Stepwise mutation of a 64-residue minibinder against the endoribonuclease YbeY from Treponema

The surface that the binder covers combines an exposed edge strand, a greasy patch on a neighboring helix, and a scatter of charged side chains. It belongs to the endoribonuclease YbeY from Treponema, a member of a bacterial family linked to ribosomal RNA processing. The structures and effects described here are all computed, not measured, and may not reflect real binding.

Target sequence: MADRIAVSLSENAALPSWIENVAPFTQKALGVLGFSGEEISILLCDDAYMAFLNKTYRGIEGATDVLSFENGTSYIDEEGTEWKCAGDIAISLDTLSKNAAAFETDEDSELKRLIVHGLLHLNGYDHGKEHIEEGKAPECDMLVIQEQVLAKLCGEKIIG
Starting binder sequence: DDDDLKITITILSKQPDIWNIKVSIYDEDDNLVRTFNLSYYPKEGRIVVRYFKDGKLYRDTFKQ

The two are predicted to dock like this:
């Protein structure tokens, strides 16, 4: 059973030529992580929109590369399949480009990292904690898992 | 008349179970008035519209 990946683009973000590759990569990443039956929404946005989200949701000025919005609700489709709405991942395309340059890596590698990072936040890495997305203590373990998943997906491309 | 709007539809991704679409609405002078994102689930006839309002993420679900 595959996962359902919604993809959105904020009002003023430029349409990426590679946008159709986002959902297939995300499904493969969920598969490598061992998750199924999930609905994930990915929003690609510009820095202006990300700064709005970061200020409004986190109370922090300025844009960031990725934000996660947990949901946790479920629905049943016409075939009787239950889908977990794990949540939403917002990624700034502008910050992506800046960070890829700063990290001396390409945008494809950075985008894949941000997606996997968001998936981990939404999928039980933070489950079982009192303050899950604020609990920075698991970041070390999460980063190890993140890099292991990215290594397994090294042949997969979104950009390029 | 006072509102001739132009609507464009852009497919963002198309999977067998889900089509992701951006709708853009322009005025007569080609100024962007509004966009919204939706996911269409062809097997179910379900549409989910996603937007942010007052710092909260909303999703409205419509079914045929």
């Amino acid at each position: 059973m595959a996962d359902r990946i919604a993809v959105s683009l904020s009002e003023n973000a430029a349409l990426p030529s590679w946008i159709e590759n986002v959902a297939p990569f995300t499904q493969k990443a969920l598969g490598v992580l061992g998750f199924s039956g999930e609905e994930i929404s990915i929003l690609l946005c510009d820095d202006a929109y990300m700064a709005f989200l970061n200020k409004t949701y986190r109370g922090i000025e300025g844009a960031t590369d990725v934000l996660s919005f947990e949901n946790g609700t479920s629905y049943i489709d016409e075939e009787g399949t239950e889908w977990k709405c794990a949540g939403d991942i917002a990624i700034s395309l502008d910050t992506l480009s800046k960070n890829a340059a700063a990290f001396e890596t390409d945008e494809d590698s950075e985008l894949k990292r941000l997606i996997v990072h968001g998936l981990l936040h939404l999928n039980g890495y933070d489950h079982g904690k009192e303050h899950i997305e604020e609990g920075k203590a698991p970041e070390c373990d999460m980063l190890v898992i993140q890099e292991q998943v990215l290594a397994k997906l090294c042949g997969e491309k979104i950009i390029g | 008349d006072d509102d001739d709007l132009k609507i464009t539809i852009t497919i963002l991704s198309k999977q067998p179970d889900i089509w992701n679409i951006k709708v853009s609405i322009y005025d007569e002078d080609d100024n962007l008035v509004r966009t919204f994102n939706l996911s269409y689930y062809p097997k179910e006839g379900r549409i989910v519209v996603r937007y942010f309002k007052d710092g909260k993420l909303y999703r409205d679900t419509f079914k045929q």

On the target, the edge strand runs from Arg4 to Leu9, and the helix patch includes Tyr49, Phe52 and Leu53, with Phe69 and Leu43 close by. Glu39, Asp77 and Asp88 add negative charge, and Arg4 adds positive charge. The binder is a small protein of five strands. In the starting model its Leu12, Asn20 and Asn37 meet the edge strand, its Phe52 meets the helix patch, and its Glu44, Arg46, Arg50 and Arg59 face charged target residues. Each step below applies one or more mutations to the running best, which changes only when a variant is predicted to improve on it.

1. The first step makes the mutation N20Y in strand 2. Seemingly, the variant's predicted affinity for the target, compared with that of the running best, is far lower, and the starting design is kept. Asn20 hydrogen-bonds to the backbone of target Ile5 and Val7 and rests against Ala6 and Val7. The model does not place Tyr20 reliably, so its new contacts cannot be read. A likely reason is size: tyrosine is much bulkier than the compact, polar asparagine.

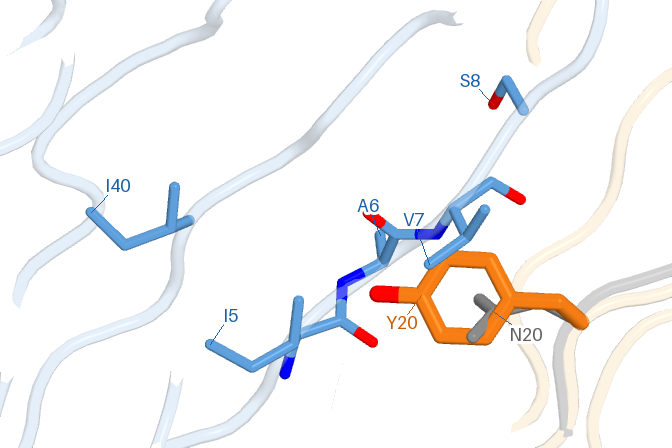
Close-up of N20Y, with the variant laid onto the earlier design's pose: the old side chain is gray, the new one orange, and target residues Ile5, Ala6, Val7, Ser8 and Ile40 are blue. Here and below, any dashes link polar atoms that lie close in one sampled model; some don't hold up in repeat predictions, and the text doesn't count them.

2. This step joins I18M in strand 2 with Y58I in strand 5. With I18M+Y58I, the overall complex is predicted to be more tightly bound, and the pair is carried forward. Ile18 touches only target Ala6, whereas Met18 reaches Arg4, Ile5 and Ala6. Residue 58 has no steady target contact before or after. The binder's Gln15 and Asp17 also gain contacts, with Ile5 and Gln27 and with Arg4. Methionine's longer, flexible side chain may help, but the two mutations are not separated.

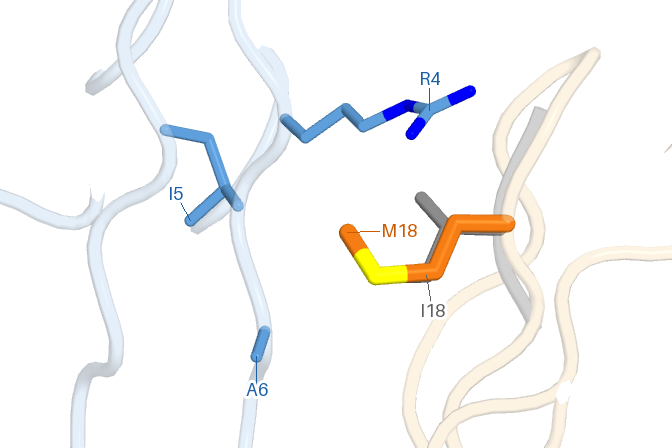
Close-up of I18M with target residues Arg4, Ile5 and Ala6.

3. Two aromatic mutations come together here, L12Y in strand 1 and F52W in strand 4. Computed L12Y+F52W vs. the running best; predicted outcome strongly negative for binding, so the running best stands. Leu12 lies against target Val7, Ser8, Leu9 and Ile19. Tyr12 gains a hydrogen bond to the backbone of Val7 and a contact with Leu15, but loses Ser8 and Leu9. Trp52 keeps Leu43, Tyr49 and Leu53 and adds Phe69. Nearby, the binder's Lys22 exchanges its hydrogen bonds to the backbone of Ser10 and Glu11 for one to Ala13. The larger rings may disturb the fit, though the contacts do not show which mutation costs more.

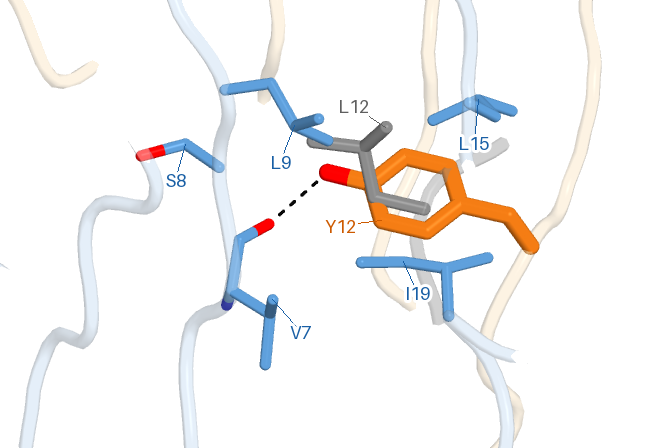
Close-up of L12Y with target residues Val7, Ser8, Leu9, Leu15 and Ile19.

4. The mutation I11K falls in strand 1. Predicted consequence of I11K: preserved binding, with no change to the running best. Ile11 makes only marginal contact with target Glu20, while Lys11 lies against it and forms a salt bridge. Opposite charges should attract, yet no gain appears; perhaps a salt bridge at this position adds little overall.

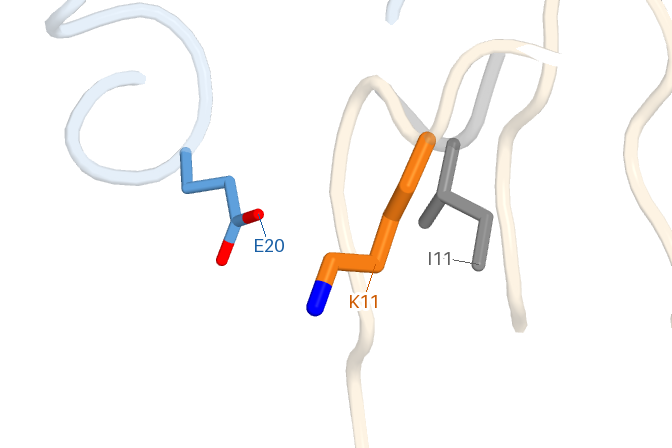
Close-up of I11K with target residue Glu20.

5. This step pairs N20E in strand 2 with E44S in the loop between strands 3 and 4. Seemingly, the variant's predicted affinity for the target, compared with that of the running best, is far lower, and neither mutation is kept. Asn20 again gives up its place beside Ile5, Ala6 and Val7. Glu44 has a salt bridge with target Arg4 and touches Asp77 and Glu78, although its charge matches that of Asp77. Neither new side chain is placed reliably. N20E puts a negative charge where a neutral polar group sat, which may contribute, but the share of each mutation is unknown.

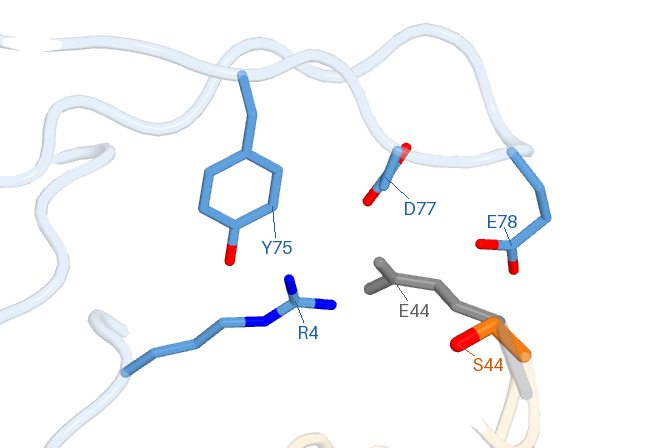
Close-up of E44S, with the variant laid onto the earlier design's pose, and target residues Arg4, Tyr75, Asp77 and Glu78.

6. K43A changes the residue next door in the same loop. With K43A, the overall complex is predicted to be just as tightly bound, and the running best is unchanged. Lys43 only grazes target Glu78 and Glu79, and Ala43 has no steady contact. The Gln15 and Asp17 contacts gained in step 2 also disappear. The simplest inference is that so slight a contact has little to lose.

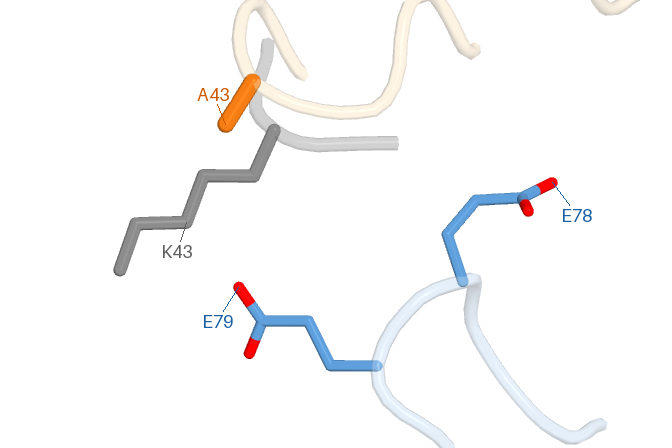
Close-up of K43A with target residues Glu78 and Glu79.

7. T8K is made near the start of strand 1. Computed T8K vs. the running best; predicted outcome positive for binding, and Lys8 is carried forward. Neither Thr8 nor Lys8 has a steady target contact. Elsewhere, the binder's Arg50 gains target Ser41, while Leu12 loses Val7 and Gln15 loses Ile5 and Gln27. These shifts do not explain the improvement.

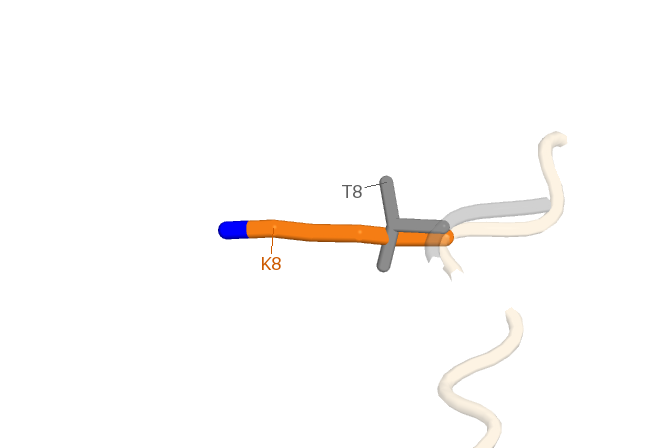
Close-up of T8K, where no target residue is close enough to be drawn.

8. N20M in strand 2 is combined with K56L in strand 5. Predicted consequence of N20M+K56L: greatly weakened binding, so the running best remains. Asn20 once more starts with its hydrogen bonds to the backbone of Ile5 and Val7, and Lys56 starts with a faint contact to target Tyr57. The model places neither replacement with confidence. Methionine cannot replace asparagine's side-chain hydrogen bonds, a plausible cost, though K56L may also contribute.

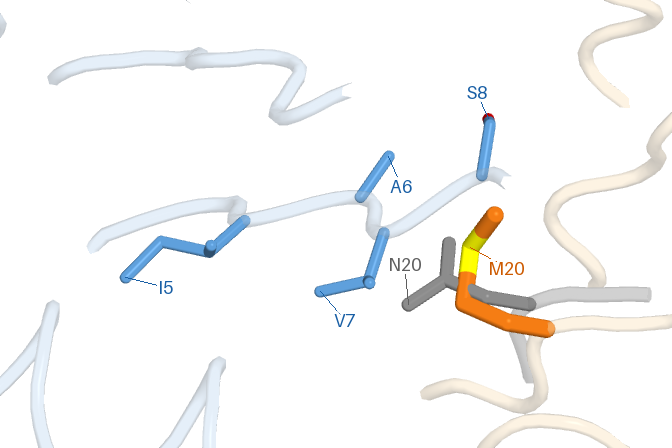
Close-up of N20M with target residues Ile5, Ala6, Val7 and Ser8.

9. Here E44W in the loop joins R59Q in strand 5. Seemingly, the variant's predicted affinity for the target, compared with that of the running best, is far lower, and both mutations are dropped. The binder takes a different pose. Trp44 leaves Arg4, Asp77 and Glu78 for the greasy patch, touching Leu43, Tyr49, Phe52, Leu53, Tyr57 and Phe69. Gln59 loses the salt bridge that Arg59 makes with target Glu39. Glutamine has no charge to restore that pairing, but the changed pose prevents a clean assignment of blame.

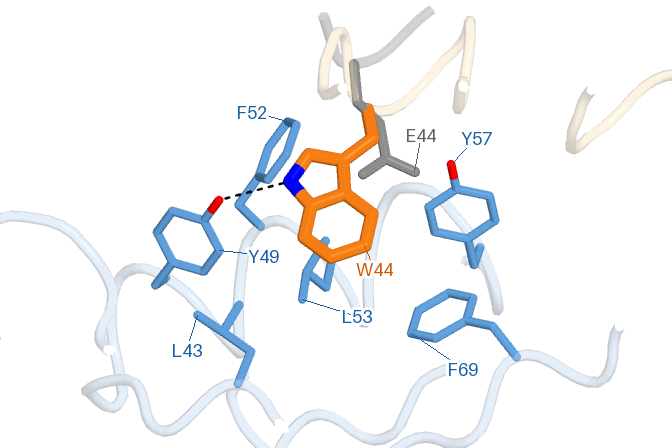
Close-up of E44W, with the old binder laid onto the new pose, and target residues Leu43, Tyr49, Phe52, Leu53, Tyr57 and Phe69.

10. L32M, in the loop before strand 3, accompanies L57F in strand 5. With L32M+L57F, the overall complex is predicted to be more tightly bound, and both mutations are carried forward. Residue 32 touches target Glu11 before and after. Leu57 contacts Leu53, Phe69 and Asp88, and its backbone hydrogen-bonds to Tyr57. Phe57 loses that hydrogen bond but adds Leu43. The larger aromatic side chain may cover more of the greasy patch, although this step alone cannot credit either mutation.

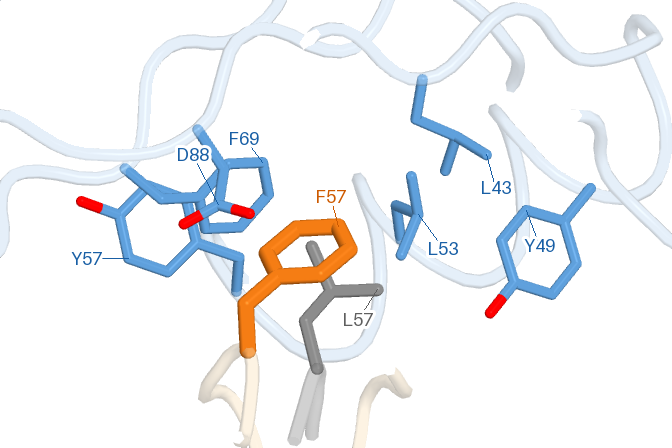
Close-up of L57F with target residues Leu43, Tyr49, Leu53, Tyr57, Phe69 and Asp88.

11. The next pair is L12W in strand 1 and M32H in the loop. Computed L12W+M32H vs. the running best; predicted outcome strongly negative for binding, and the running best stands. Trp12 keeps the contacts of Leu12 with Val7, Ser8, Leu9 and Ile19, adds Leu15, and hydrogen-bonds to the backbone of Val7. His32 still touches Glu11. Elsewhere, the binder's Asp17 loses its salt bridge with target Arg4. Tryptophan's bulk may strain the fit, but more contacts clearly do not bring a better prediction here.

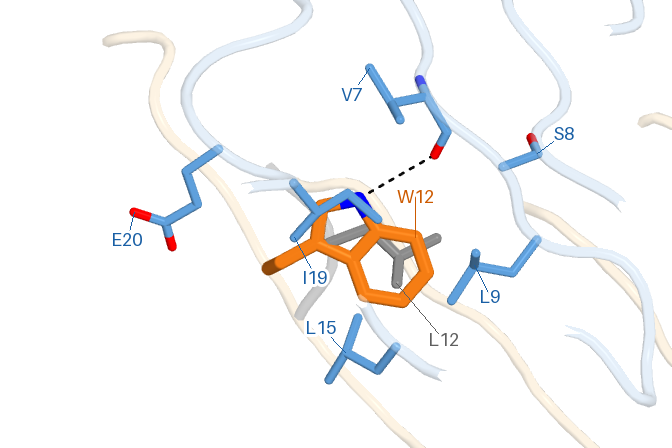
Close-up of L12W with target residues Val7, Ser8, Leu9, Leu15, Ile19 and Glu20.

12. E44D shortens the acidic side chain in the loop. Predicted consequence of E44D: preserved binding, with Glu44 retained in the running best. Asp44 loses the salt bridge with Arg4 and the contact with Asp77, keeping only Glu78. Losing an attraction to Arg4 along with an unfavorable closeness to Asp77 may roughly balance out.

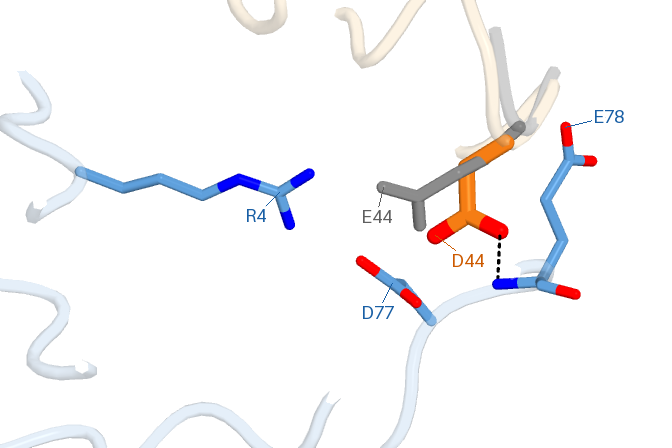
Close-up of E44D with target residues Arg4, Asp77 and Glu78.

13. F57L returns strand 5 to its earlier leucine while Met32 stays. Seemingly, the variant's predicted affinity for the target, compared with that of the running best, is far lower, so Phe57 is kept. Leu57 loses Leu43 and Asp88, keeps Leu53 and Phe69, and regains the backbone hydrogen bond to Tyr57. The binder's Phe52 also loses Phe69. Leucine is smaller than phenylalanine and probably covers less of the greasy patch.

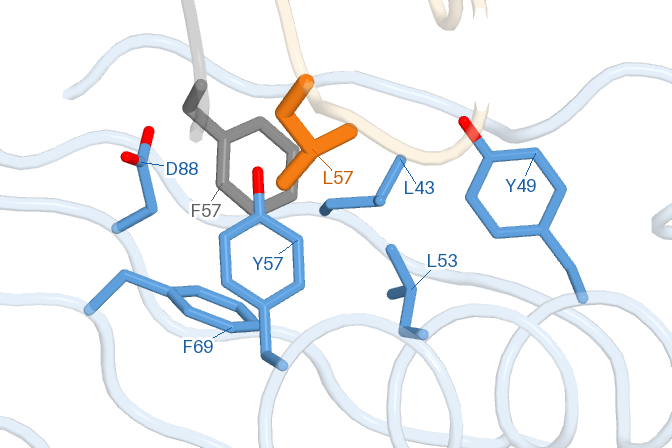
Close-up of F57L with target residues Leu43, Tyr49, Leu53, Tyr57, Phe69 and Asp88.

14. E44I in the loop is paired with R59E in strand 5. With E44I+R59E, the overall complex is predicted to be much more loosely bound, and the running best is unchanged. Ile44 loses Arg4 and Asp77 and touches Glu78 and Glu79. Arg59 has salt bridges with Glu39 and Asp88 and touches Cys85; Glu59 instead brings a negative charge near those two acids. Repulsion there is a likely cost, though the mutations are not tested apart.

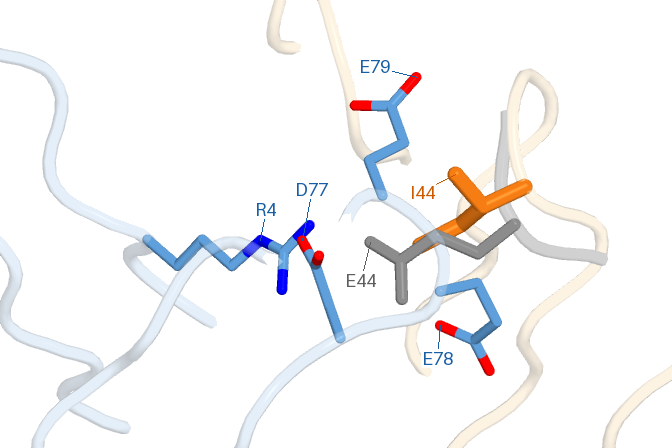
Close-up of E44I with target residues Arg4, Asp77, Glu78 and Glu79.

15. This step combines M32F in the loop with F52Q in strand 4. Computed M32F+F52Q vs. the running best; predicted outcome flat for binding, and neither mutation is adopted. Phe32 still touches Glu11. The binder's Phe52 rests on target Phe52, Leu53, Thr56 and Phe69; Gln52 keeps only Leu53 of these, but adds Tyr49 with a hydrogen bond. That polar contact may offset some lost greasy contact, with any effect of M32F hidden in the total.

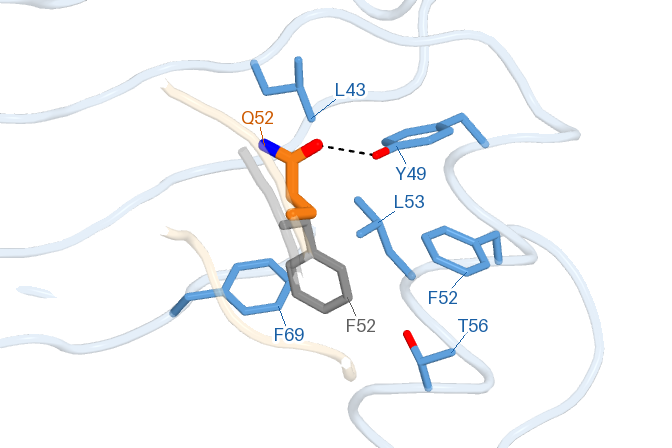
Close-up of F52Q with target residues Leu43, Tyr49, Phe52, Leu53, Thr56 and Phe69.

16. F52L tests strand 4 by itself. Predicted consequence of F52L: weakened binding, so the binder's Phe52 stays. Leu52 keeps target Phe52 and Leu53 but loses Thr56 and Phe69, and the binder's Arg59 loses Cys85. Leucine's smaller size, without glutamine's ability to hydrogen-bond, may leave the patch less well covered.

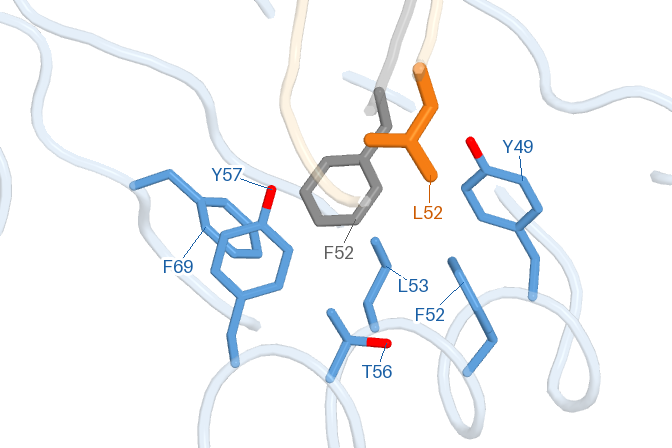
Close-up of F52L with target residues Tyr49, Phe52, Leu53, Thr56, Tyr57 and Phe69.

17. F52M in strand 4 is joined by R59I in strand 5. Seemingly, the variant's predicted affinity for the target, compared with that of the running best, is far lower, and both mutations are rejected. Met52 touches Tyr49 and Phe52 but loses Leu53, Thr56 and Phe69. Ile59 has no steady contact in place of the salt bridges to Glu39 and Asp88. An uncharged side chain cannot form those pairings, a probable cost that F52M may add to.

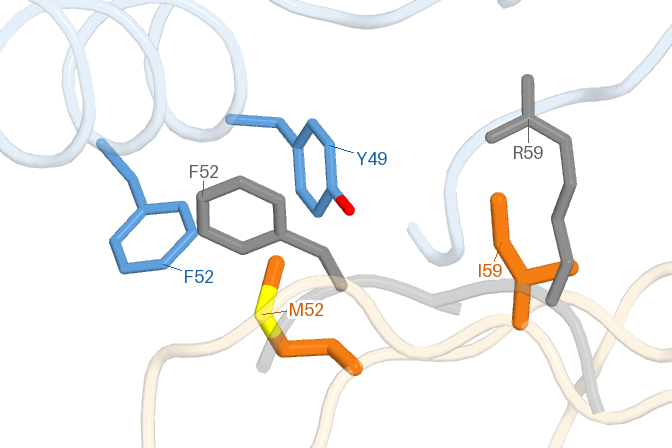
Close-up of F52M+R59I, with the old binder laid onto the new pose, and target residues Tyr49 and Phe52.

The overall best is the design from step 10, which carries T8K, I18M, L32M, L57F and Y58I. Its binding is predicted to be far stronger than that of the starting design, and its modelled interface is confident.

Final binder sequence: DDDDLKIKITILSKQPDMWNIKVSIYDEDDNMVRTFNLSYYPKEGRIVVRYFKDGKFIRDTFKQ

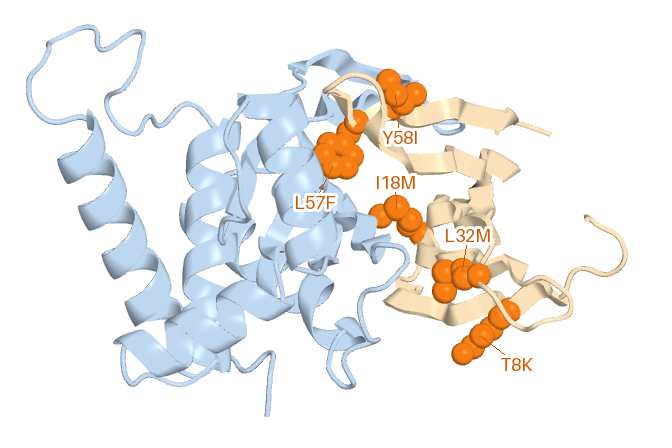
The whole final complex, with the target pale blue, the binder pale orange, and the side chains that differ from the start shown as orange spheres.

What this target wants from a binder, as far as the predictions go, starts at the edge strand. They favor a compact, neutral polar residue at binder position 20, where asparagine hydrogen-bonds to the backbone of Ile5 and Val7. Tyrosine alone fares far worse, and glutamate and methionine do so in company. At position 12, leucine suits Val7, Leu9 and Ile19; tyrosine and tryptophan are best avoided, although each was tried with a second mutation. Methionine at position 18 fits the better designs, but its own share is unproven.

At the greasy patch, the predictions favor phenylalanine at position 57, and the leucine reversal supports this directly. Phenylalanine also looks preferable to leucine at position 52, yet glutamine holds level alongside M32F, so an aromatic ring is not shown to be essential.

Near Glu39 and Asp88, a positive charge at position 59 looks sensible. Neutral or acidic replacements all accompany large predicted losses, but never alone. Position 44 tolerates aspartate, so its salt bridge with Arg4 seems dispensable, while serine, tryptophan and isoleucine appear only in losing pairs. Positions 11 and 43 seem permissive to the changes tried. Lysine at position 8 is favored for reasons the contacts do not reveal, a reminder that counting contacts is not enough to judge a design.